The starting design is a nanobody against a tautomerase family protein from Lysobacter. All structures and outcomes here are computed predictions, and none comes from an assay.

Target: MAILTIDMRSGRTNEQKRRFAAAILDAVNRATGEPRENVHLIIHENPGINLVENGQHLPEIAKPVHEQ

Starting design: QVQLVETGGGLVQAGGSLRLSCAASGRTDGILLMAWFRQAPGTEREFVALIFRDGVRAYADSVKGRFVISRDNDKNMAYLQMNSLKSEDTAIYYCGAEADDDDDDDDEGKYIFYWGQGTQVTVSS

Predicted starting complex, target first:
């Protein structure tokens, strides 16, 4: 059993998260042959302000125009 | 066609650090993600870390907290900073990239995974 953690900024839709998870599972399966059911994914979300890379806080994810 | 070249491998003492680099060339505009895998002799290739173009990252539990993946999209580079190295980290480290198969009028939706040649990392105790 393999446990993978996905780190991303908060603000993505559920469908975007499903796509990231599927892409990772497919890549691991293609590269290693590990059955998808043996790979466990955990998504960790943080707002951009909570993440500092290269001395800079990350920007927030832009929201869709039709938010309301 | 995407070509990947890894650099930065070598011999390091346990507890030490190394930084691996992967340069992508060719049709790099379709690269969706870049990744690192590793393989020790007599074992299967194992996932290490992955980064999407927009910065979403994934790590295997065995390296989380010790390894950091990053990328420079303008230079088509991916990096793996490896800290607190242990002898069980000894392996050939392979860069990988998943890219669109020239996807214009084809709705196949297939992505191709390209591999580098690998770079040896040896951690001595």
């Amino acid at each position: 059993m393999a446990i993978l953690t996905i780190d991303m900024r908060s603000g993505r839709t559920n469908e975007q998260k499903r796509r990231f998870a599927a892409a990772i599972l497919d890549a691991v399966n293609r590269a290693t042959g590990e059955p998808r059911e043996n790979v466990h994914l955990i998504i960790h979300e943080n707002p951009g302000i909570n993440l500092v890379e290269n001395g800079q806080h990350l920007p927030e994810i832009a929201k869709p125009v039709h938010e309301q | 066609q995407v070509q990947l070249v890894e650099t930065g491998g070598g011999l390091v003492q346990a507890g030490g650090s190394l930084r691996l680099s992967c340069a992508a060339s060719g049709r790099t505009d379709g690269i969706l993600l870049m990744a690192w895998f590793r393989q020790a002799p007599g074992t299967e290739r194992e996932f290490v870390a992955l980064i999407f173009r927009d910065g979403v990252r994934a790590y295997a539990d065995s390296v989380k907290g010790r390894f950091v993946i990053s990328r420079d999209n303008d230079k088509n580079m991916a990096y793996l900073q490896m800290n607190s190295l242990k002898s069980e980290d000894t392996a050939i480290y392979y860069c990988g990239a998943e890219a669109d198969d020239d996807d214009d009028d084809d709705d196949e939706g297939k992505y191709i995974f390209y591999w580098g040649q690998g770079t040896q990392v040896t951690v001595s105790s």

Numbering is sequential along each chain rather than by an antibody scheme. The binder's CDR2 runs alongside a target strand, with R57, Y59 and framework D61 making backbone hydrogen bonds to target D7, T5 and I3. Binder L50 and F52 cover a hydrophobic helical patch, while F37 and W115 meet target A31. Salt bridges link binder D54, R57, K64 and E98 to target R12, E53, D7 and R30, respectively. Each variant mutates the current lead, initially this design.

What does F52P do in CDR2, where phenylalanine rests on target F20, A23 and I24?

Prediction: The variant is far less likely to bind, by the model, and has no reliable pose. Proline probably leaves the patch uncovered and may strain the loop.

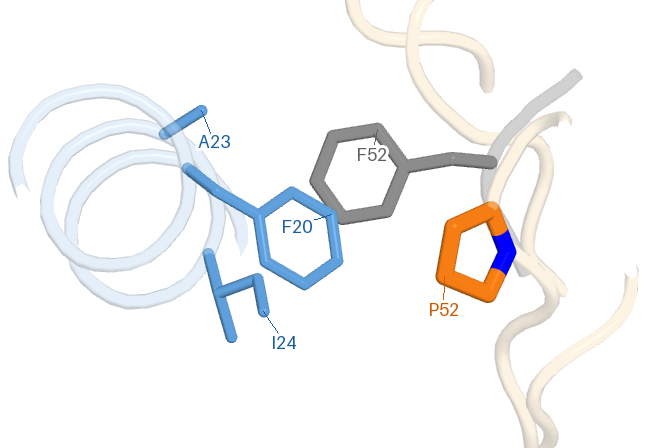
F52P near target F20, A23 and I24, with the old side chain gray, the new one orange and target residues blue. Dashes in these pictures mark polar contacts in a single prediction; the description keeps to bonds found in a majority of the models.

What follows from D54T in CDR2 with D103E in CDR3? D54 pairs with target R12 and contacts F20, while D103 has no lasting contact.

Prediction: The variant performs about equally in silico. T54 only grazes target F20 and E103 stays unengaged, suggesting the salt bridge is dispensable.

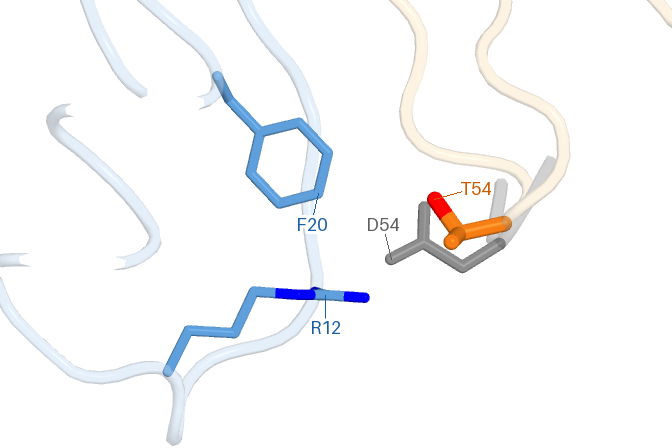
D54T near target R12 and F20.

How does D54T fare alone, replacing the same partner of target R12 and F20?

Prediction: Again the model sees little change. Threonine brushes both residues, so the charge at 54 seems to add little.

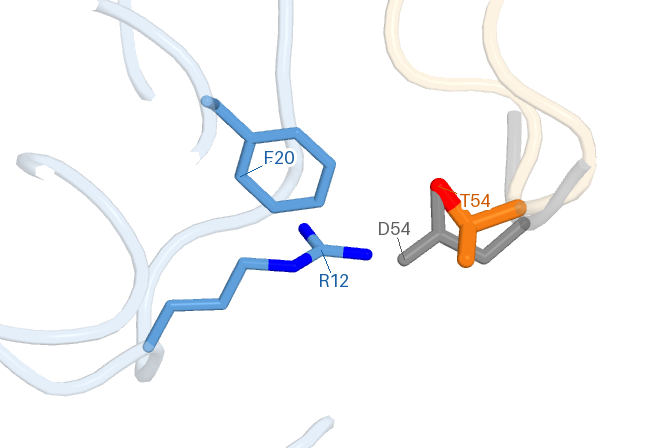
D54T alone, with target R12 and F20.

What happens when F52V puts valine where the ring meets target F20, A23 and I24?

Prediction: It underperforms badly in silico, without a dependable pose. Valine is hydrophobic but probably too short to cover the patch.

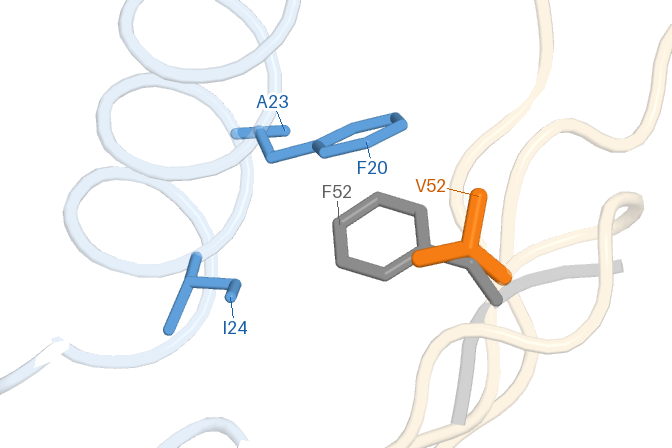
F52V near target F20, A23 and I24.

And F52L, against those same three target residues?

Prediction: Binding is less likely, by the model, though the drop is smaller. The pose remains uncertain. Leucine's greater reach may partly substitute for a broad aromatic ring, but F52 stays.

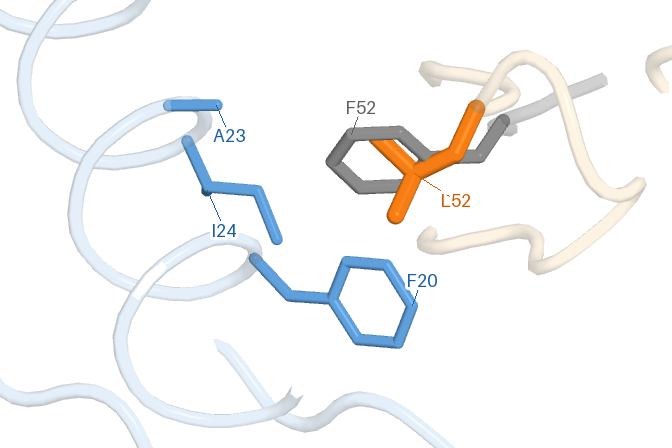
F52L near target F20, A23 and I24.

What about G55D with Y59A in CDR2? G55 has no stable contact, and Y59 bonds to target T5 through the backbone.

Prediction: This variant strongly outperforms in silico and becomes the current lead. D55 forms salt bridges with target R9 and R12, lies against R9 and hydrogen-bonds to its backbone. A59 keeps the T5 bond, which needs no particular side chain. Binder R71 gains a salt bridge to target E53, while D54 leaves F20. An acid between two arginines is a plausible explanation, but neither mutation is tested alone.

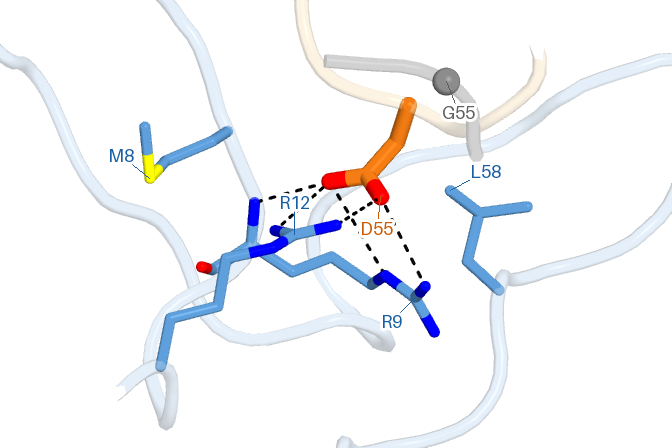
G55D among target M8, R9, R12 and L58.

What comes of I112Y in CDR3, where isoleucine just brushes target R30?

Prediction: The variant is much less likely to bind, by the model. Y112 finds no steady partner, binder F113 moves from target A31 to R30, and the R71 salt bridge disappears. The cost may come from these indirect shifts.

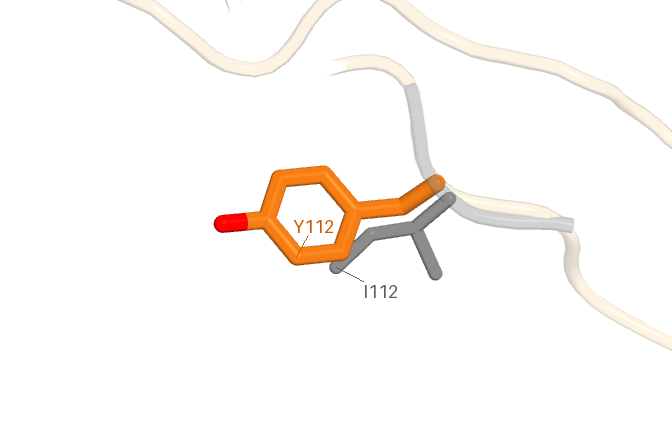
I112Y, with the old binder laid onto the new pose and no target residue close enough to draw.

How do D54T and I112Y behave together? In the current lead, D54 pairs with target R12 and I112 grazes R30.

Prediction: The pair outperforms in silico, and both are carried forward. T54 lightly touches target R12 and F20, and Y112 still lacks a steady contact, so contacts do not explain the gain. D54T, neutral in the starting design, reverses the verdict on I112Y, showing how much context matters.

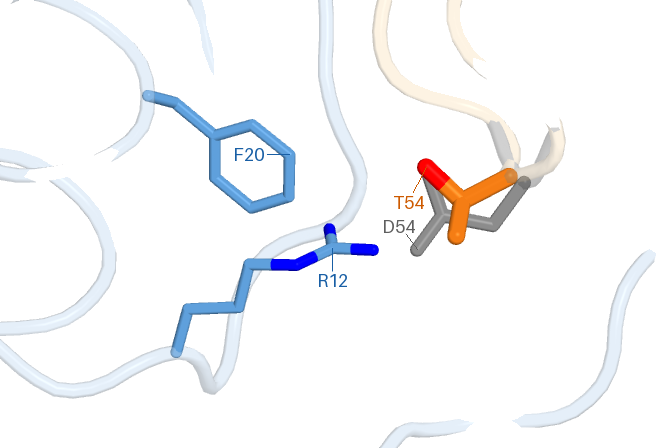
D54T beside target R12 and F20.

Does Y111F matter, removing the hydroxyl from a CDR3 ring that skims target R30?

Prediction: The variant is about as likely to bind, by the model, and is not kept. F111 makes no lasting contact, and the hydroxyl appears unimportant here.

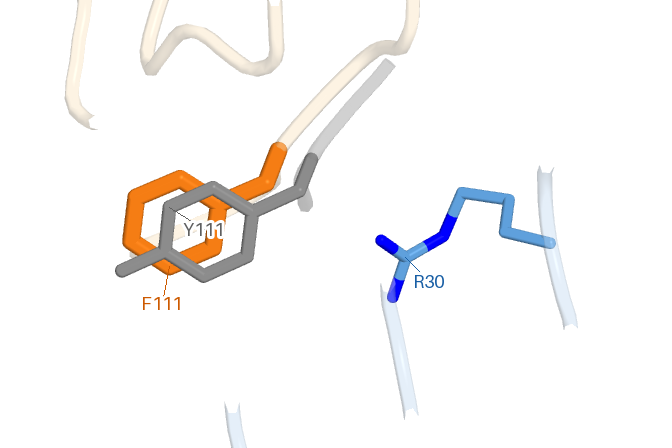
Y111F near target R30.

What results from L33Y in CDR1 with F113M in CDR3, where the old residues rest on target A27 and A31, respectively?

Prediction: In silico it is level with the current lead, which stands. Y33 still covers target A27, while M113 only grazes R30. Both may be tolerated, or their effects may cancel.

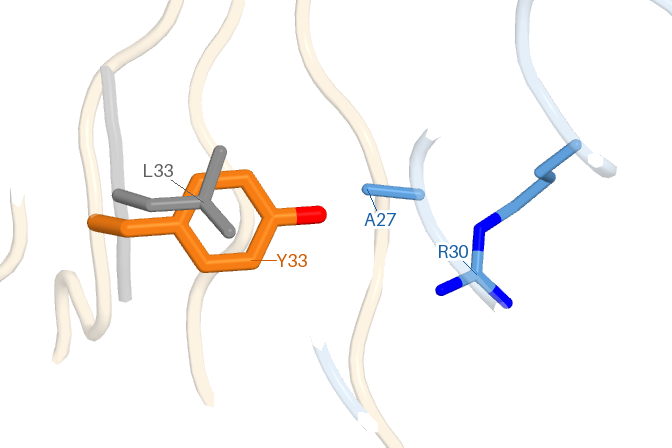
L33Y near target A27 and R30.

What is the effect of E98D, shortening the CDR3 acid that pairs with target R30?

Prediction: The variant is more likely to bind, by the model, and becomes the current lead. D98 keeps the salt bridge and adds contact with target A27. Binder F113 gains contact with R30, while F47 loses target V28. The shorter acid may let CDR3 sit more snugly against the helix.

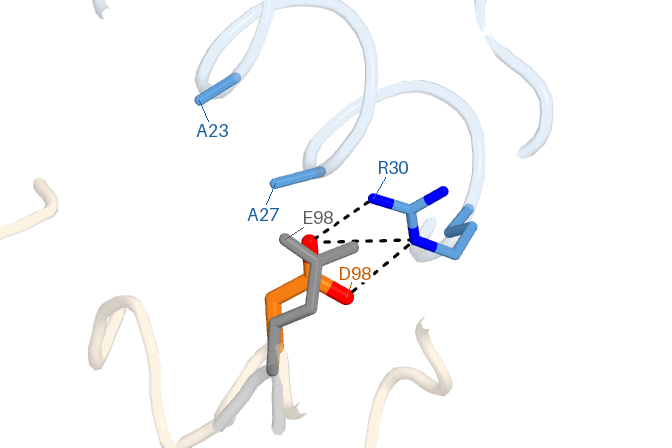
E98D near target A23, A27 and R30.

What do L32P and D55Y do together? L32 in CDR1 brushes target A23, and D55 engages target R9, R12 and L58.

Prediction: They underperform by a wide margin in silico. P32 has no steady contact, and Y55 lies on target R12 and F20 without the salt bridges. The pose shifts, adding some hydrophobic contacts but parting binder D61 from target I3 and K64 from T5. Losing the acid could be responsible, as could proline's rigidity.

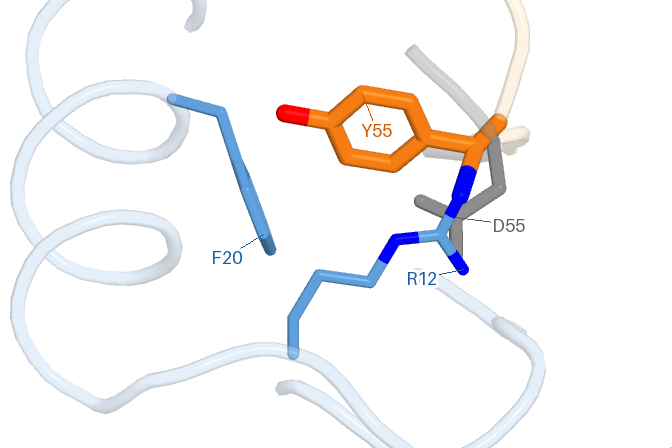
D55Y near target R12 and F20, with the old binder laid onto the new pose.

How does Y112N fare, given that the tyrosine now lightly touches target R30?

Prediction: Binding becomes far less likely, by the model. N112 touches R30 just as lightly, yet backbone bonds to target T5 and I3 vanish. Binder L50 loses target I24, although L33 picks it up and binder R53 reaches F20. Position 112 may influence how the loop seats the binder, but its own contacts do not explain the result.

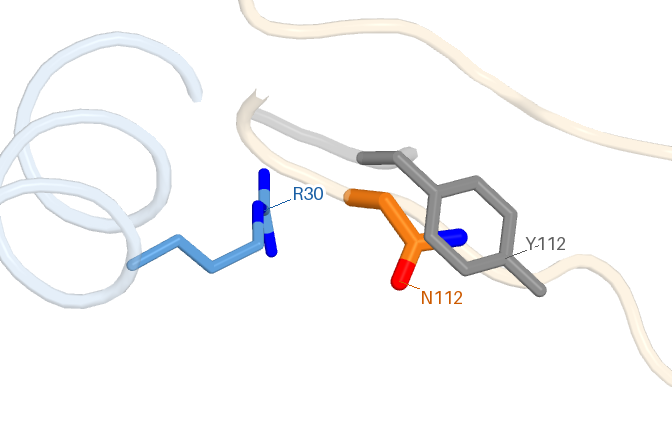
Y112N near target R30.

What about Y111S with Y112G, where Y111 now lies against target R30 and Y112 grazes it?

Prediction: The variant underperforms severely in silico, with no trustworthy pose. Removing both rings and adding glycine's flexibility may loosen CDR3.

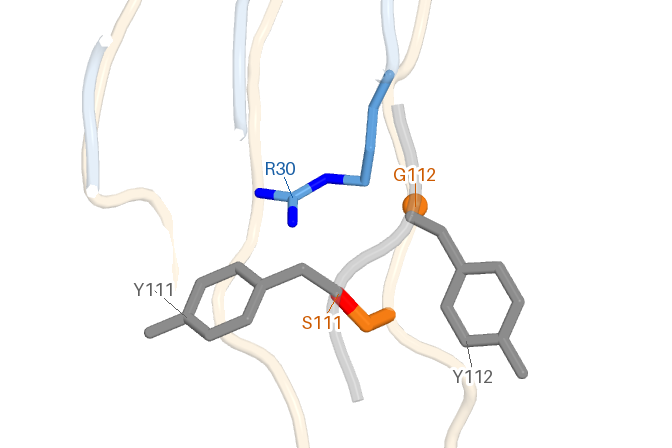
Y111S and Y112G near target R30.

What follows from A58T with F113L? A58 in CDR2 sits against target I6, and F113 covers target R30 and A31.

Prediction: By the model, this variant is much less likely to bind. T58 contacts target I6 and I24 and bonds to the T5 backbone, but binder A59 and D61 lose their backbone bonds, and K64 leaves T5. L113 retains only target A31. Threonine may crowd the strand pairing, though the lost ring could also contribute.

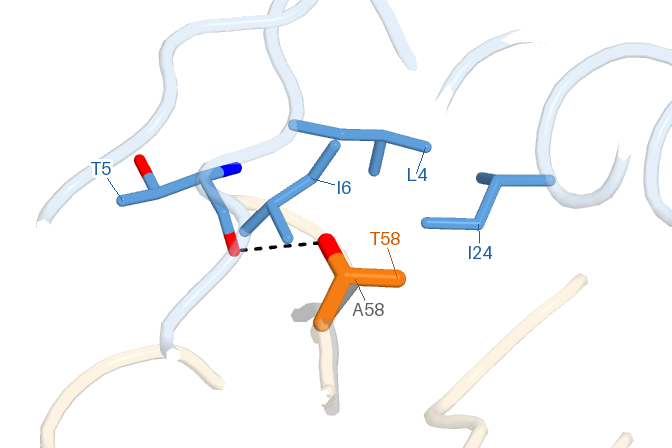
A58T among target L4, T5, I6 and I24.

What happens with D55G and V56I in CDR2? D55 engages target R9, R12 and L58, while V56 rests on target M8 and F20.

Prediction: The pair heavily underperforms in silico. G55 has no steady contact, while I56 keeps target M8 and F20 and adds R12. The missing acid is the likelier cause, though isoleucine's bulk cannot be excluded.

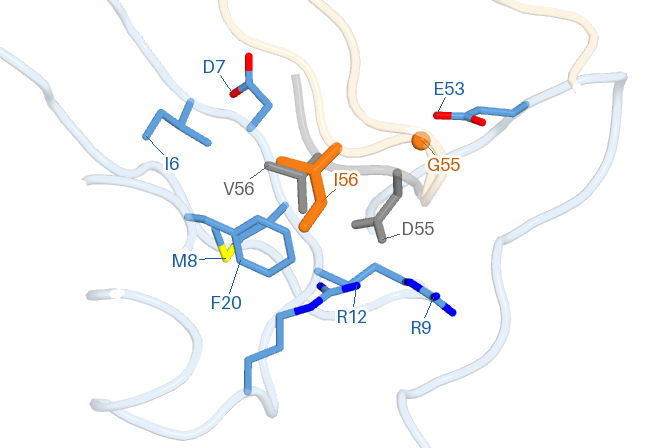
V56I and D55G near target I6, D7, M8, R9, R12, F20 and E53.

The best design overall carries D54T, G55D, Y59A, E98D and I112Y. By the model, it is far more likely to bind than the starting design, and its predicted interface is confident.

Final design: QVQLVETGGGLVQAGGSLRLSCAASGRTDGILLMAWFRQAPGTEREFVALIFRTDVRAAADSVKGRFVISRDNDKNMAYLQMNSLKSEDTAIYYCGADADDDDDDDDEGKYYFYWGQGTQVTVSS

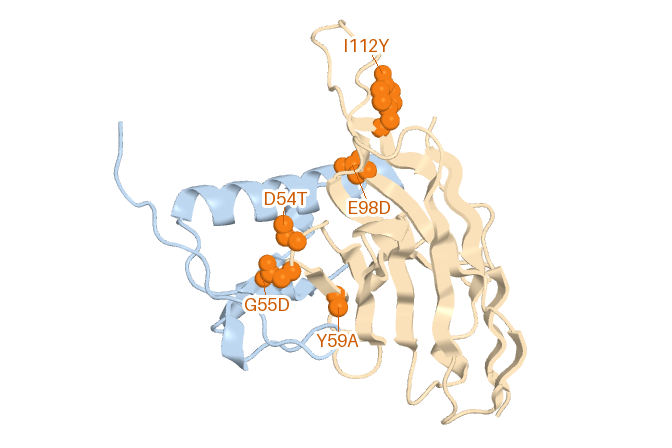
The final complex, with the target pale blue, the binder pale orange and side chains that differ from the start as orange spheres.

The predictions favor a binder that pairs with the target's strand through the backbone at positions 57, 59 and 61, keeping a small alanine at 58. They favor phenylalanine at 52 over target F20, A23 and I24, supported by hydrophobic residues at 50 and 56, with binder F37 and W115 on target A31.

The favored charges are aspartate at 55 for target R9 and R12 and aspartate at 98 for target R30, while binder R57, R71 and K64 meet target E53 and D7. In CDR3, the favored design has aromatic residues at 111 to 113, with tyrosine at 112 helping only alongside T54. The predictions argue against shrinking F52, giving up D55, stripping the rings from 111 and 112, or disturbing the strand pairing, even in exchange for new contacts.